The target is a DUF3299 domain-containing protein from Bacteroidota.

Target sequence: MKQRALLFFTFLSTLGFAQERLTWNTFERLVFEEVYEPTTASWVQVPVWSDELRKWNGKRVKITGYVIALDAVSETYALSAFPFSSCFFCGAAGPESVLELDLKSSKVYLTDDVITFTGLLQLNEDPLKFPLTLKEASE

Starting nanobody, numbered sequentially along the chain: QVQLQESGGGLVQPGGSLRLSCAASGSISNAKQMGWYRQAPGKQRELVAAIINDSAIIYADSVKGRFTISRDNAKNTVYLQMNSLKPEDTAVYYCTAKEGFFGSNYWGQGTQVTVSS

A model of the two together, with the target as the first chain:
């Protein structure tokens, strides 16, 4: 009787590594609305998450992009659909074209490194944060 | 409301220098990104330089080595030192600031820079 419980436990542990390939085109339909934010006394763009897009929240995904080094002191990085000179931060692309990298371990990257990351996709509601975060991100 | 006020524009000969300043008025305590755009007659507005926090700096290829961006966070002020000016640098220069990475941009009224003999 005790050995049957061990077999079920082992079978479930192998299902935890499924991942999906994510492309930047997935978020082409992401809509933003302008909302007044009293803490900054300014109008901000708020993501409007459709039911279709919300299904991606919490999924383990693989995505390729250009690394953008945002703060050398805090080792803050973003991943971009475009190189730094034509990315969101330069005003050349929309906010759906970047995600925040939350790295699983400390590692140094250079701006415009082309890297494929795996991690847990998080869709954010806070308009002052990245709309997208890749949590526990690693190569 | 935040207002951006540019100063330091003017007429200068080729090879000359100008220093632009832009101060934010109002309650902007954590501008993540400040920078400069320019718009020449008949052209689209283009990035000149931006500084993210205190360390990530962007320059347009056309100004690298000639222009230097810096900021004073205590004053919410951004500077653009423009050296070795060329006629191609003639444009209206706009200051920008952003409260977060994804908040609204604040824009100044612009200051004219004219490089001509």
């Amino acid at each position: 009787m005790k050995q049957r419980a061990l077999l079920f436990f082992t079978f479930l542990s192998t299902l935890g590594f499924a991942q999906e390939r994510l492309t930047w085109n997935t978020f082409e339909r992401l809509v933003f609305e302008e909302v007044y934010e009293p803490t900054t006394a300014s109008w901000v763009q708020v993501p409007v998450w459709s039911d279709e897009l919300r299904k991606w929240n919490g999924k383990r995904v693989k995505i390729t992009g250009y690394v953008i080094a945002l703060d050398a002191v805090s080792e803050t990085y973003a991943l971009s659909a475009f190189p730094f000179s034509s990315c969101f931060f330069c005003g050349a692309a929309g906010p759906e074209s970047v995600l925040e990298l939350d790295l699983k371990s400390s590692k140094v990257y250079l701006t415009d490194d082309v890297i494929t990351f795996t991690g847990l996709l998080q869709l954010n509601e806070d308009p002052l944060k990245f709309p997208l975060t890749l949590k526990e991100a690693s190569e | 409301q935040v207002q951006l006020q540019e100063s330091g524009g003017g007429l200068v000969q080729p090879g000359g220098s100008l220093r632009l300043s832009c101060a934010a008025s109002g309650s902007i305590s954590n501008a993540k990104q400040m920078g400069w755009y320019r718009q020449a007659p008949g052209k689209q507005r283009e990035l000149v330089a931006a500084i993210i926090n205190d360390s990530a700096i962007i320059y347009a290829d056309s100004v690298k080595g000639r222009f230097t961006i810096s900021r004073d966070n205590a004053k919410n002020t951004v500077y653009l030192q423009m050296n070795s000016l060329k006629p191609e640098d003639t444009a209206v220069y706009y200051c920008t600031a952003k409260e977060g990475f994804f908040g609204s941009n604040y824009w100044g009224q612009g200051t004219q820079v004219t490089v001509s003999s």

All structures and binding outcomes here are computed rather than measured.

## Variant 1: position 101

The first change is phenylalanine 101 to lysine, in the binder's CDR3 loop, where the ring rests against target Leu70, Phe89 and Phe130. According to the prediction, lysine makes the binder worse at holding the target. No reliable pose emerges, probably because a charge suits this hydrophobic patch poorly. The starting design remains the parent, the best design so far.

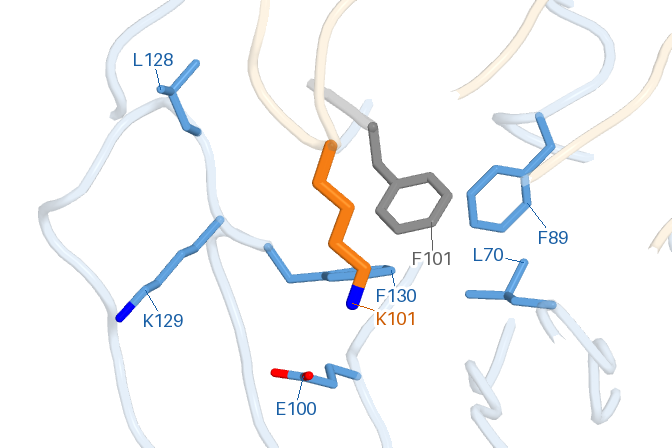
Phenylalanine 101 (old side chain, gray) to lysine (new, orange), overlaid on the parent's pose, with target Leu70, Phe89 and Phe130 in blue. Here and below, any dashes link polar atoms that lie close in one sampled model; the discussion ignores those that don't recur across predictions.

## Variant 2: position 101

Phenylalanine 101 to tyrosine adds a hydroxyl to the ring on the same patch. With tyrosine in place, the binder is expected to bind better. All three contacts persist, so the packing alone does not explain the gain. This variant becomes the parent.

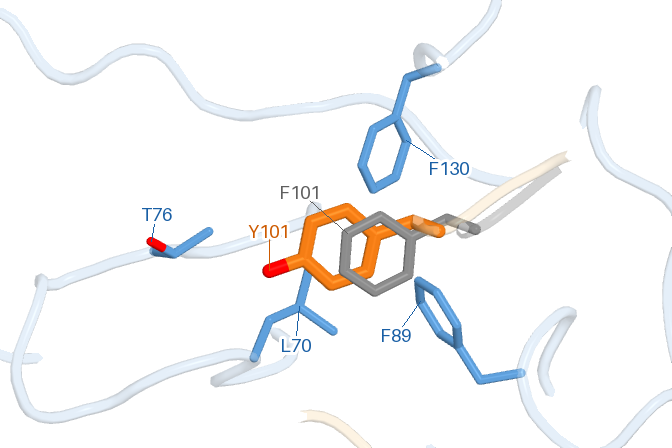
Phenylalanine 101 to tyrosine, with target Leu70, Thr76, Phe89 and Phe130.

## Variant 3: position 55

Serine 55 to lysine replaces a CDR2 residue that hydrogen-bonds to the backbone of target Ala72. The variant is predicted to be a far worse binder than the parent and is dropped. It cannot be placed with confidence, which suggests that a long, charged chain cannot stand in for serine so near the target's backbone.

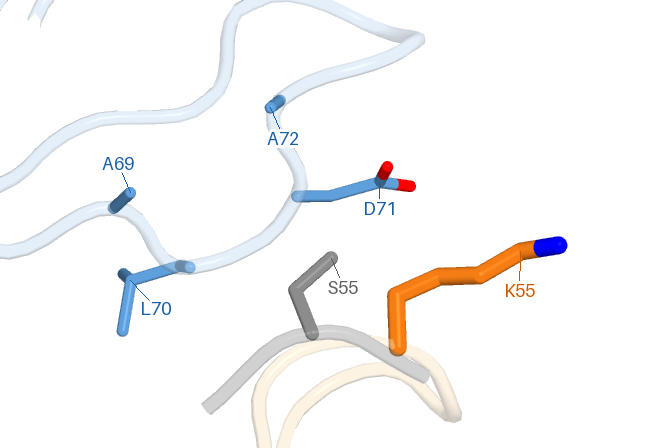
Serine 55 to lysine, with target Ala69, Leu70, Asp71 and Ala72.

## Variant 4: positions 98 and 104

Two CDR3 changes come together, lysine 98 to serine and serine 104 to glycine. Lys98 has no consistent target contact, while Ser104 hydrogen-bonds to the backbone of target Trp43. In the prediction, the pair greatly weakens the binder's hold, so the parent stands. The pose is uncertain. Glycine may loosen the loop, or Lys98 may support its shape, but the effects cannot be separated.

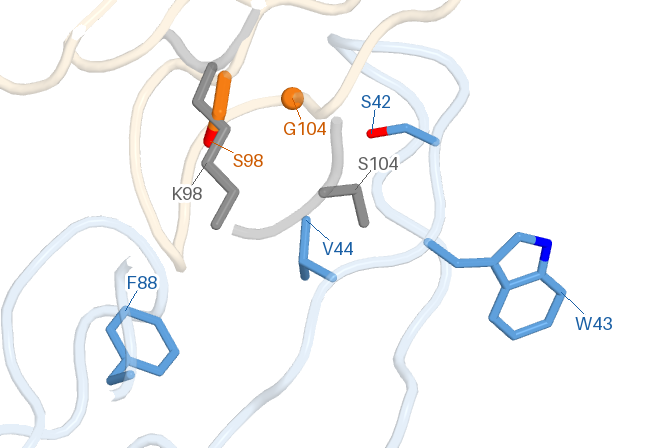
Lysine 98 to serine and serine 104 to glycine, overlaid on the parent's pose near target Ser42, Trp43 and Val44.

## Variant 5: position 102

Phenylalanine 102 to methionine alters a CDR3 residue nestled among target Phe88, Pro95, Val98, Lys129, Phe130 and Pro131. With methionine in place, modelled binding improves, and the change is kept. Met102 trades target Val98 for Leu128 and retains the other contacts. A flexible hydrophobic chain seems able to adapt to this largely nonpolar pocket.

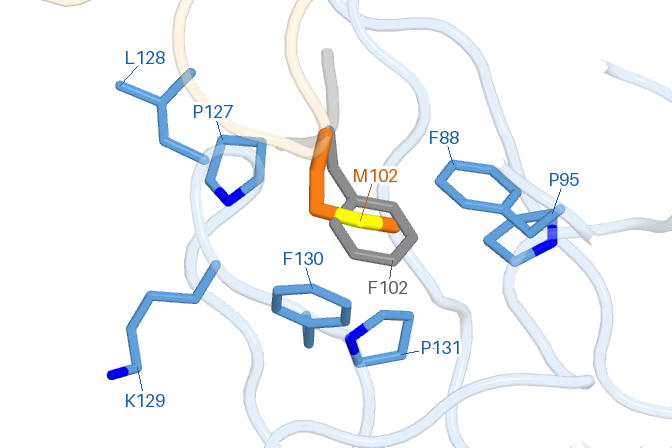
Phenylalanine 102 to methionine, with target Phe88, Pro95, Leu128 and Phe130.

## Variant 6: position 101

Tyrosine 101 to asparagine removes the ring lying against target Leu70, Phe89 and Phe130. This variant is computed to be a far worse binder than the parent, so Tyr101 stays. No dependable pose is found. Asparagine is probably too short and polar to cover the patch.

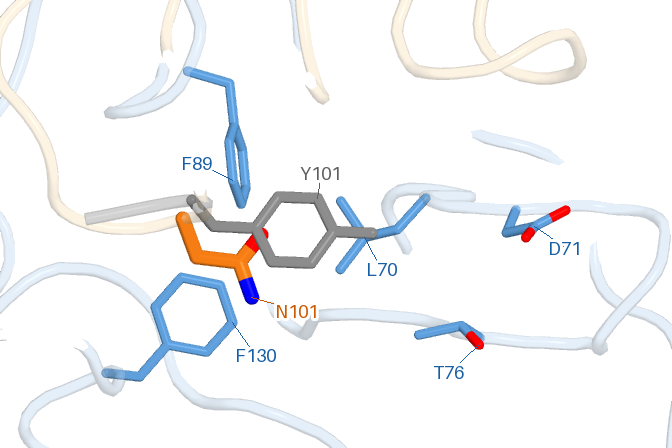
Tyrosine 101 to asparagine, with target Leu70, Phe89 and Phe130.

## Variant 7: positions 56 and 58

In CDR2, alanine 56 to leucine accompanies isoleucine 58 to tyrosine. Both old residues touch target Phe84, and Ile58 also meets target Phe89 and Cys90. According to the prediction, the pair makes the binder better at holding the target, and both changes carry forward. Leu56 adds target Thr111, while Tyr58 exchanges target Phe89 for Ser85. The larger side chains may cover the surface around Phe84 more fully, though neither earns the credit alone here.

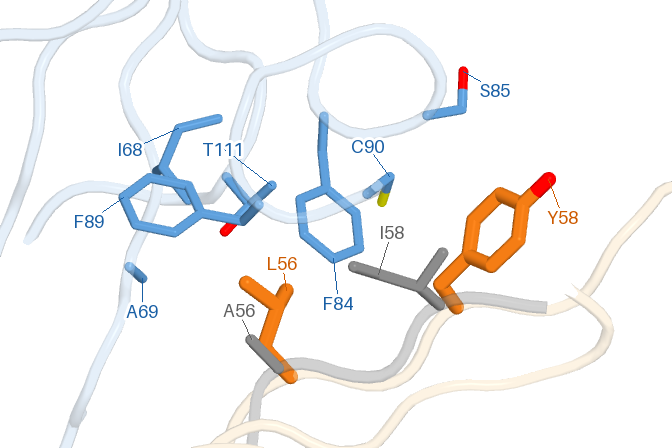
Alanine 56 to leucine and isoleucine 58 to tyrosine, with target Phe84, Ser85, Cys90 and Thr111.

## Variant 8: positions 55 and 56

Serine 55 to arginine is paired with leucine 56 to alanine. The serine bonds to target Ala72, and the leucine lies against target Phe84 and Thr111. With both changes in place, the binder is expected to bind far worse, and neither is kept. Arg55 only grazes target Asp71 and Val73, while Ala56 meets target Leu70. Binder Met102 gains target Pro131, but binder Asn53 and Tyr106 lose target Asp71 and Thr40, respectively. The lost hydrogen bond and altered bulk may together shift how the binder sits.

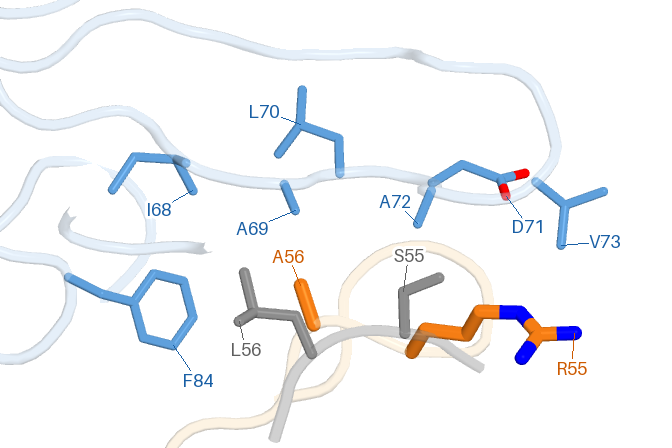
Serine 55 to arginine and leucine 56 to alanine, with target Leu70, Asp71, Ala72, Val73 and Phe84.

## Variant 9: positions 101 and 104

Tyrosine 101 to arginine and serine 104 to phenylalanine replace the ring on the target's hydrophobic patch and the partner of target Trp43. The variant is predicted to be a far worse binder than the parent and is set aside. Its pose is unresolved. Arginine may share lysine's difficulty at 101, although the bulk of Phe104 could also contribute.

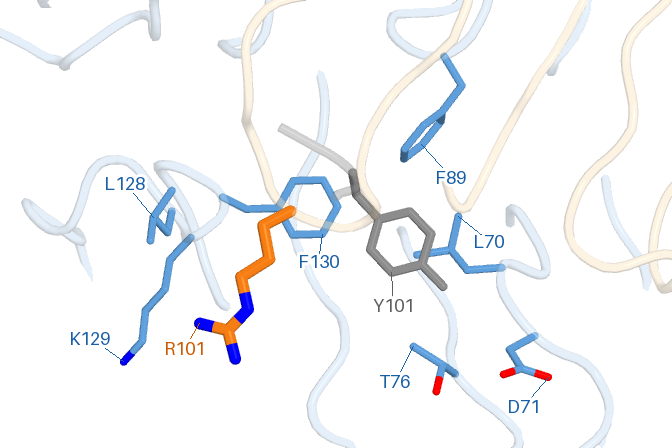
Tyrosine 101 to arginine, with target Leu70, Phe89 and Phe130.

## Variant 10: position 55

Serine 55 to valine puts a branched, nonpolar side chain where serine bonds to target Ala72. In the prediction, valine weakens the binder's hold, so Ser55 stays. Val55 merely brushes target Ala69 and Leu70. Binder Asn53 loses target Asp71, and binder Tyr106 loses target Thr40 and Ser42, suggesting that the serine's bond helps position the wider interface.

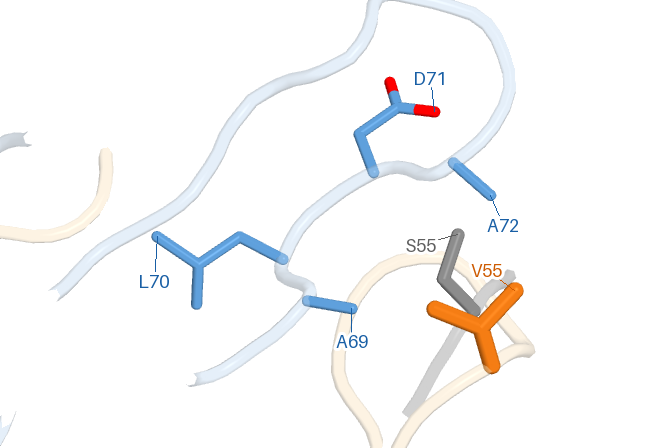
Serine 55 to valine, with target Ala69, Leu70, Asp71 and Ala72.

## Variant 11: positions 55 and 101

Serine 55 to alanine and tyrosine 101 to phenylalanine each remove a hydroxyl, one beside target Ala72 and one at the hydrophobic patch. With these changes in place, modelled binding is worse, and the parent stands. Phe101 keeps the ring's contacts, but Ala55 has no stable partner, and binder Asn53 and Tyr106 lose the same contacts as with valine. Given variants 2 and 10, both changes may contribute.

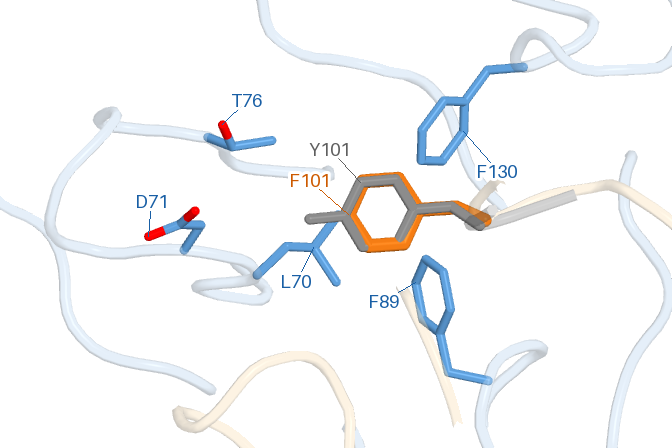
Tyrosine 101 to phenylalanine, with target Leu70, Thr76, Phe89 and Phe130.

## Variant 12: position 33

Glutamine 33 to isoleucine replaces a CDR1 residue that hydrogen-bonds to the backbone of target Phe89. The variant is computed to be a better binder than the parent and succeeds it. Ile33 makes only glancing contact with that phenylalanine. Binder Met102 picks up target Leu128 and Pro131, contacts that vary between models, while binder Tyr106 loses target Ser42. The local contacts do not explain the gain, which may be indirect.

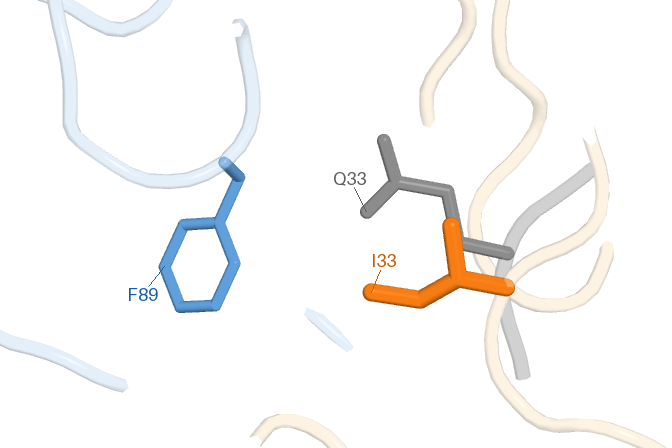
Glutamine 33 to isoleucine, with target Phe89.

## Variant 13: position 52

Isoleucine 52 to glutamine alters a CDR2 residue seated against target Leu70, Phe84 and Phe89. According to the prediction, glutamine makes the binder far worse at holding the target, and it is discarded. No convincing pose results, probably because an amide is costly to bury among these nonpolar side chains.

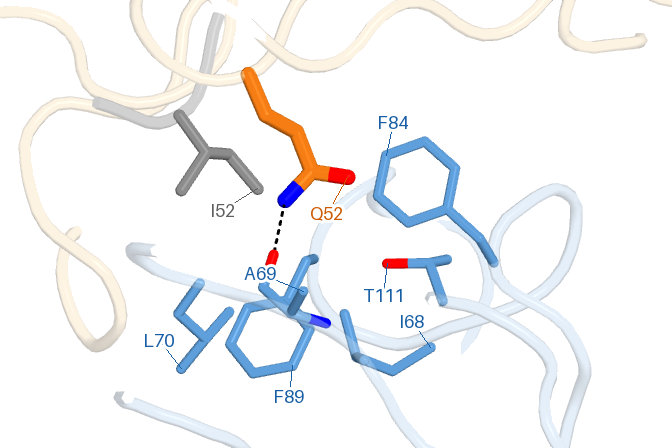
Isoleucine 52 to glutamine, with target Leu70, Phe84 and Phe89.

## Variant 14: positions 102 and 103

In CDR3, methionine 102 to phenylalanine comes with glycine 103 to alanine. Met102 contacts target Phe88 and Leu128 through Pro131, while Gly103 skims target Pro127 and Leu128. With this pair in place, the binder is expected to bind better, and the variant becomes the parent.

Phe102 sits among target Phe88, Pro95, Val98, Phe130 and Pro131, and its backbone hydrogen-bonds to that of target Gln45. Ala103 lightly touches target Ser42 through Val44. Binder Glu99 gains target Thr40, binder Tyr101 regains target Phe89, and binder Ser104 bonds to target Glu34 instead of Trp43. Since methionine is favored when 103 is glycine, alanine probably reshapes the loop in a way that suits the ring.

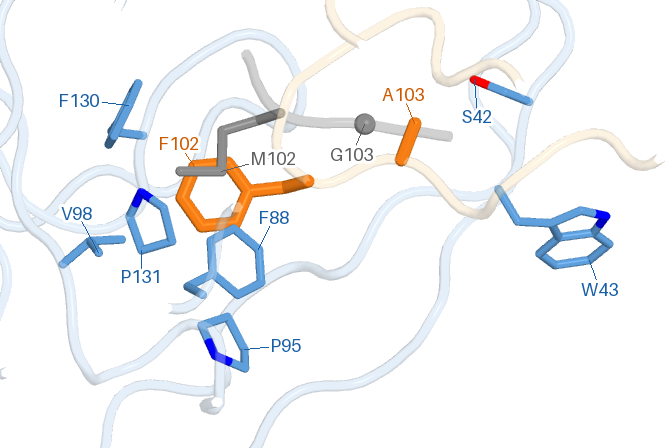
Methionine 102 to phenylalanine and glycine 103 to alanine, with target Ser42, Trp43, Phe88, Pro95 and Phe130.

## Variant 15: position 52

Isoleucine 52 to aspartate introduces a charge where the parent touches target Phe84. The variant is predicted to be a far worse binder than the parent, so Ile52 stays. As with glutamine, no reliable pose is found, supporting the inference that this site needs a nonpolar side chain.

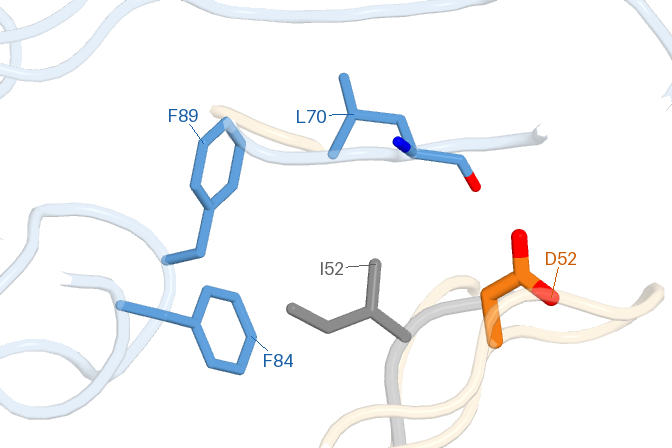
Isoleucine 52 to aspartate, with target Leu70, Phe84 and Phe89.

## Variant 16: position 58

Tyrosine 58 to valine shrinks a CDR2 residue spanning target Phe84, Ser85 and Cys90. In the prediction, valine weakens the binder's hold, and Tyr58 is retained. Val58 keeps target Phe84 and Cys90 but misses Ser85, and binder Glu99 loses target Thr40. The ring's greater reach probably matters.

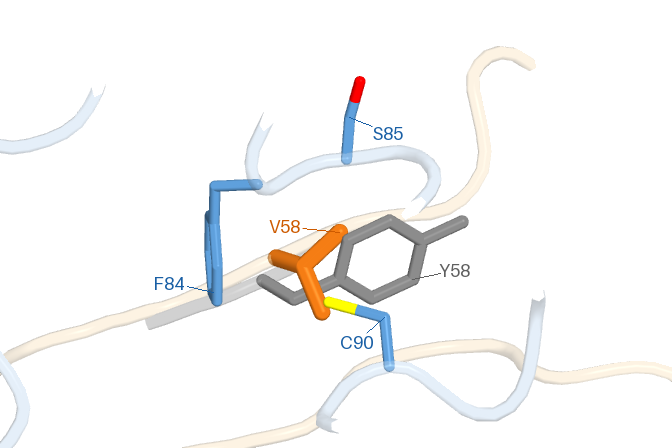
Tyrosine 58 to valine, with target Phe84, Ser85 and Cys90.

## What the predictions favor

Variant 14 is the best design overall, with a confidently modelled interface and far better predicted binding than the start. It differs from the start by Ile33, Leu56, Tyr58, Tyr101 and Ala103.

Final sequence: QVQLQESGGGLVQPGGSLRLSCAASGSISNAKIMGWYRQAPGKQRELVAAIINDSLIYYADSVKGRFTISRDNAKNTVYLQMNSLKPEDTAVYYCTAKEGYFASNYWGQGTQVTVSS

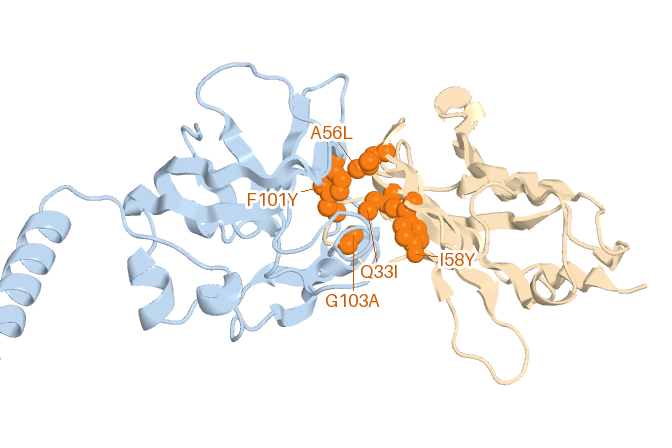
The final complex, with the target pale blue, the binder pale orange and side chains that differ from the start as orange spheres.

The predictions favor hydrophobic contact from two loops. In CDR3, position 101 prefers an aromatic ring, tyrosine above phenylalanine, against target Leu70, Phe89 and Phe130. Position 102 suits a large nonpolar residue beside target Phe88 and Pro95, the best tested being phenylalanine paired with Ala103. In CDR2, Ile52 and the bulky pair Leu56 and Tyr58 gather around target Phe84. In CDR1, isoleucine is preferred to glutamine at 33, for unclear reasons.

Hydrogen bonds border this core. In the final model, binder Asn53 bonds to the backbone of target Leu70, and binder Tyr106 to that of target Ala41. Binder Ser104 bonds to target Glu34 and, in this model, also to Trp43. Small, polar serine is favored at binder position 55, although its bond to target Ala72 is not evident in the final model.

The predictions argue against charged or amide side chains at binder positions 52 and 101, against replacing Ser55, and against shrinking Tyr58. Replacing Ser104 also looks risky, though it is tested only alongside other changes.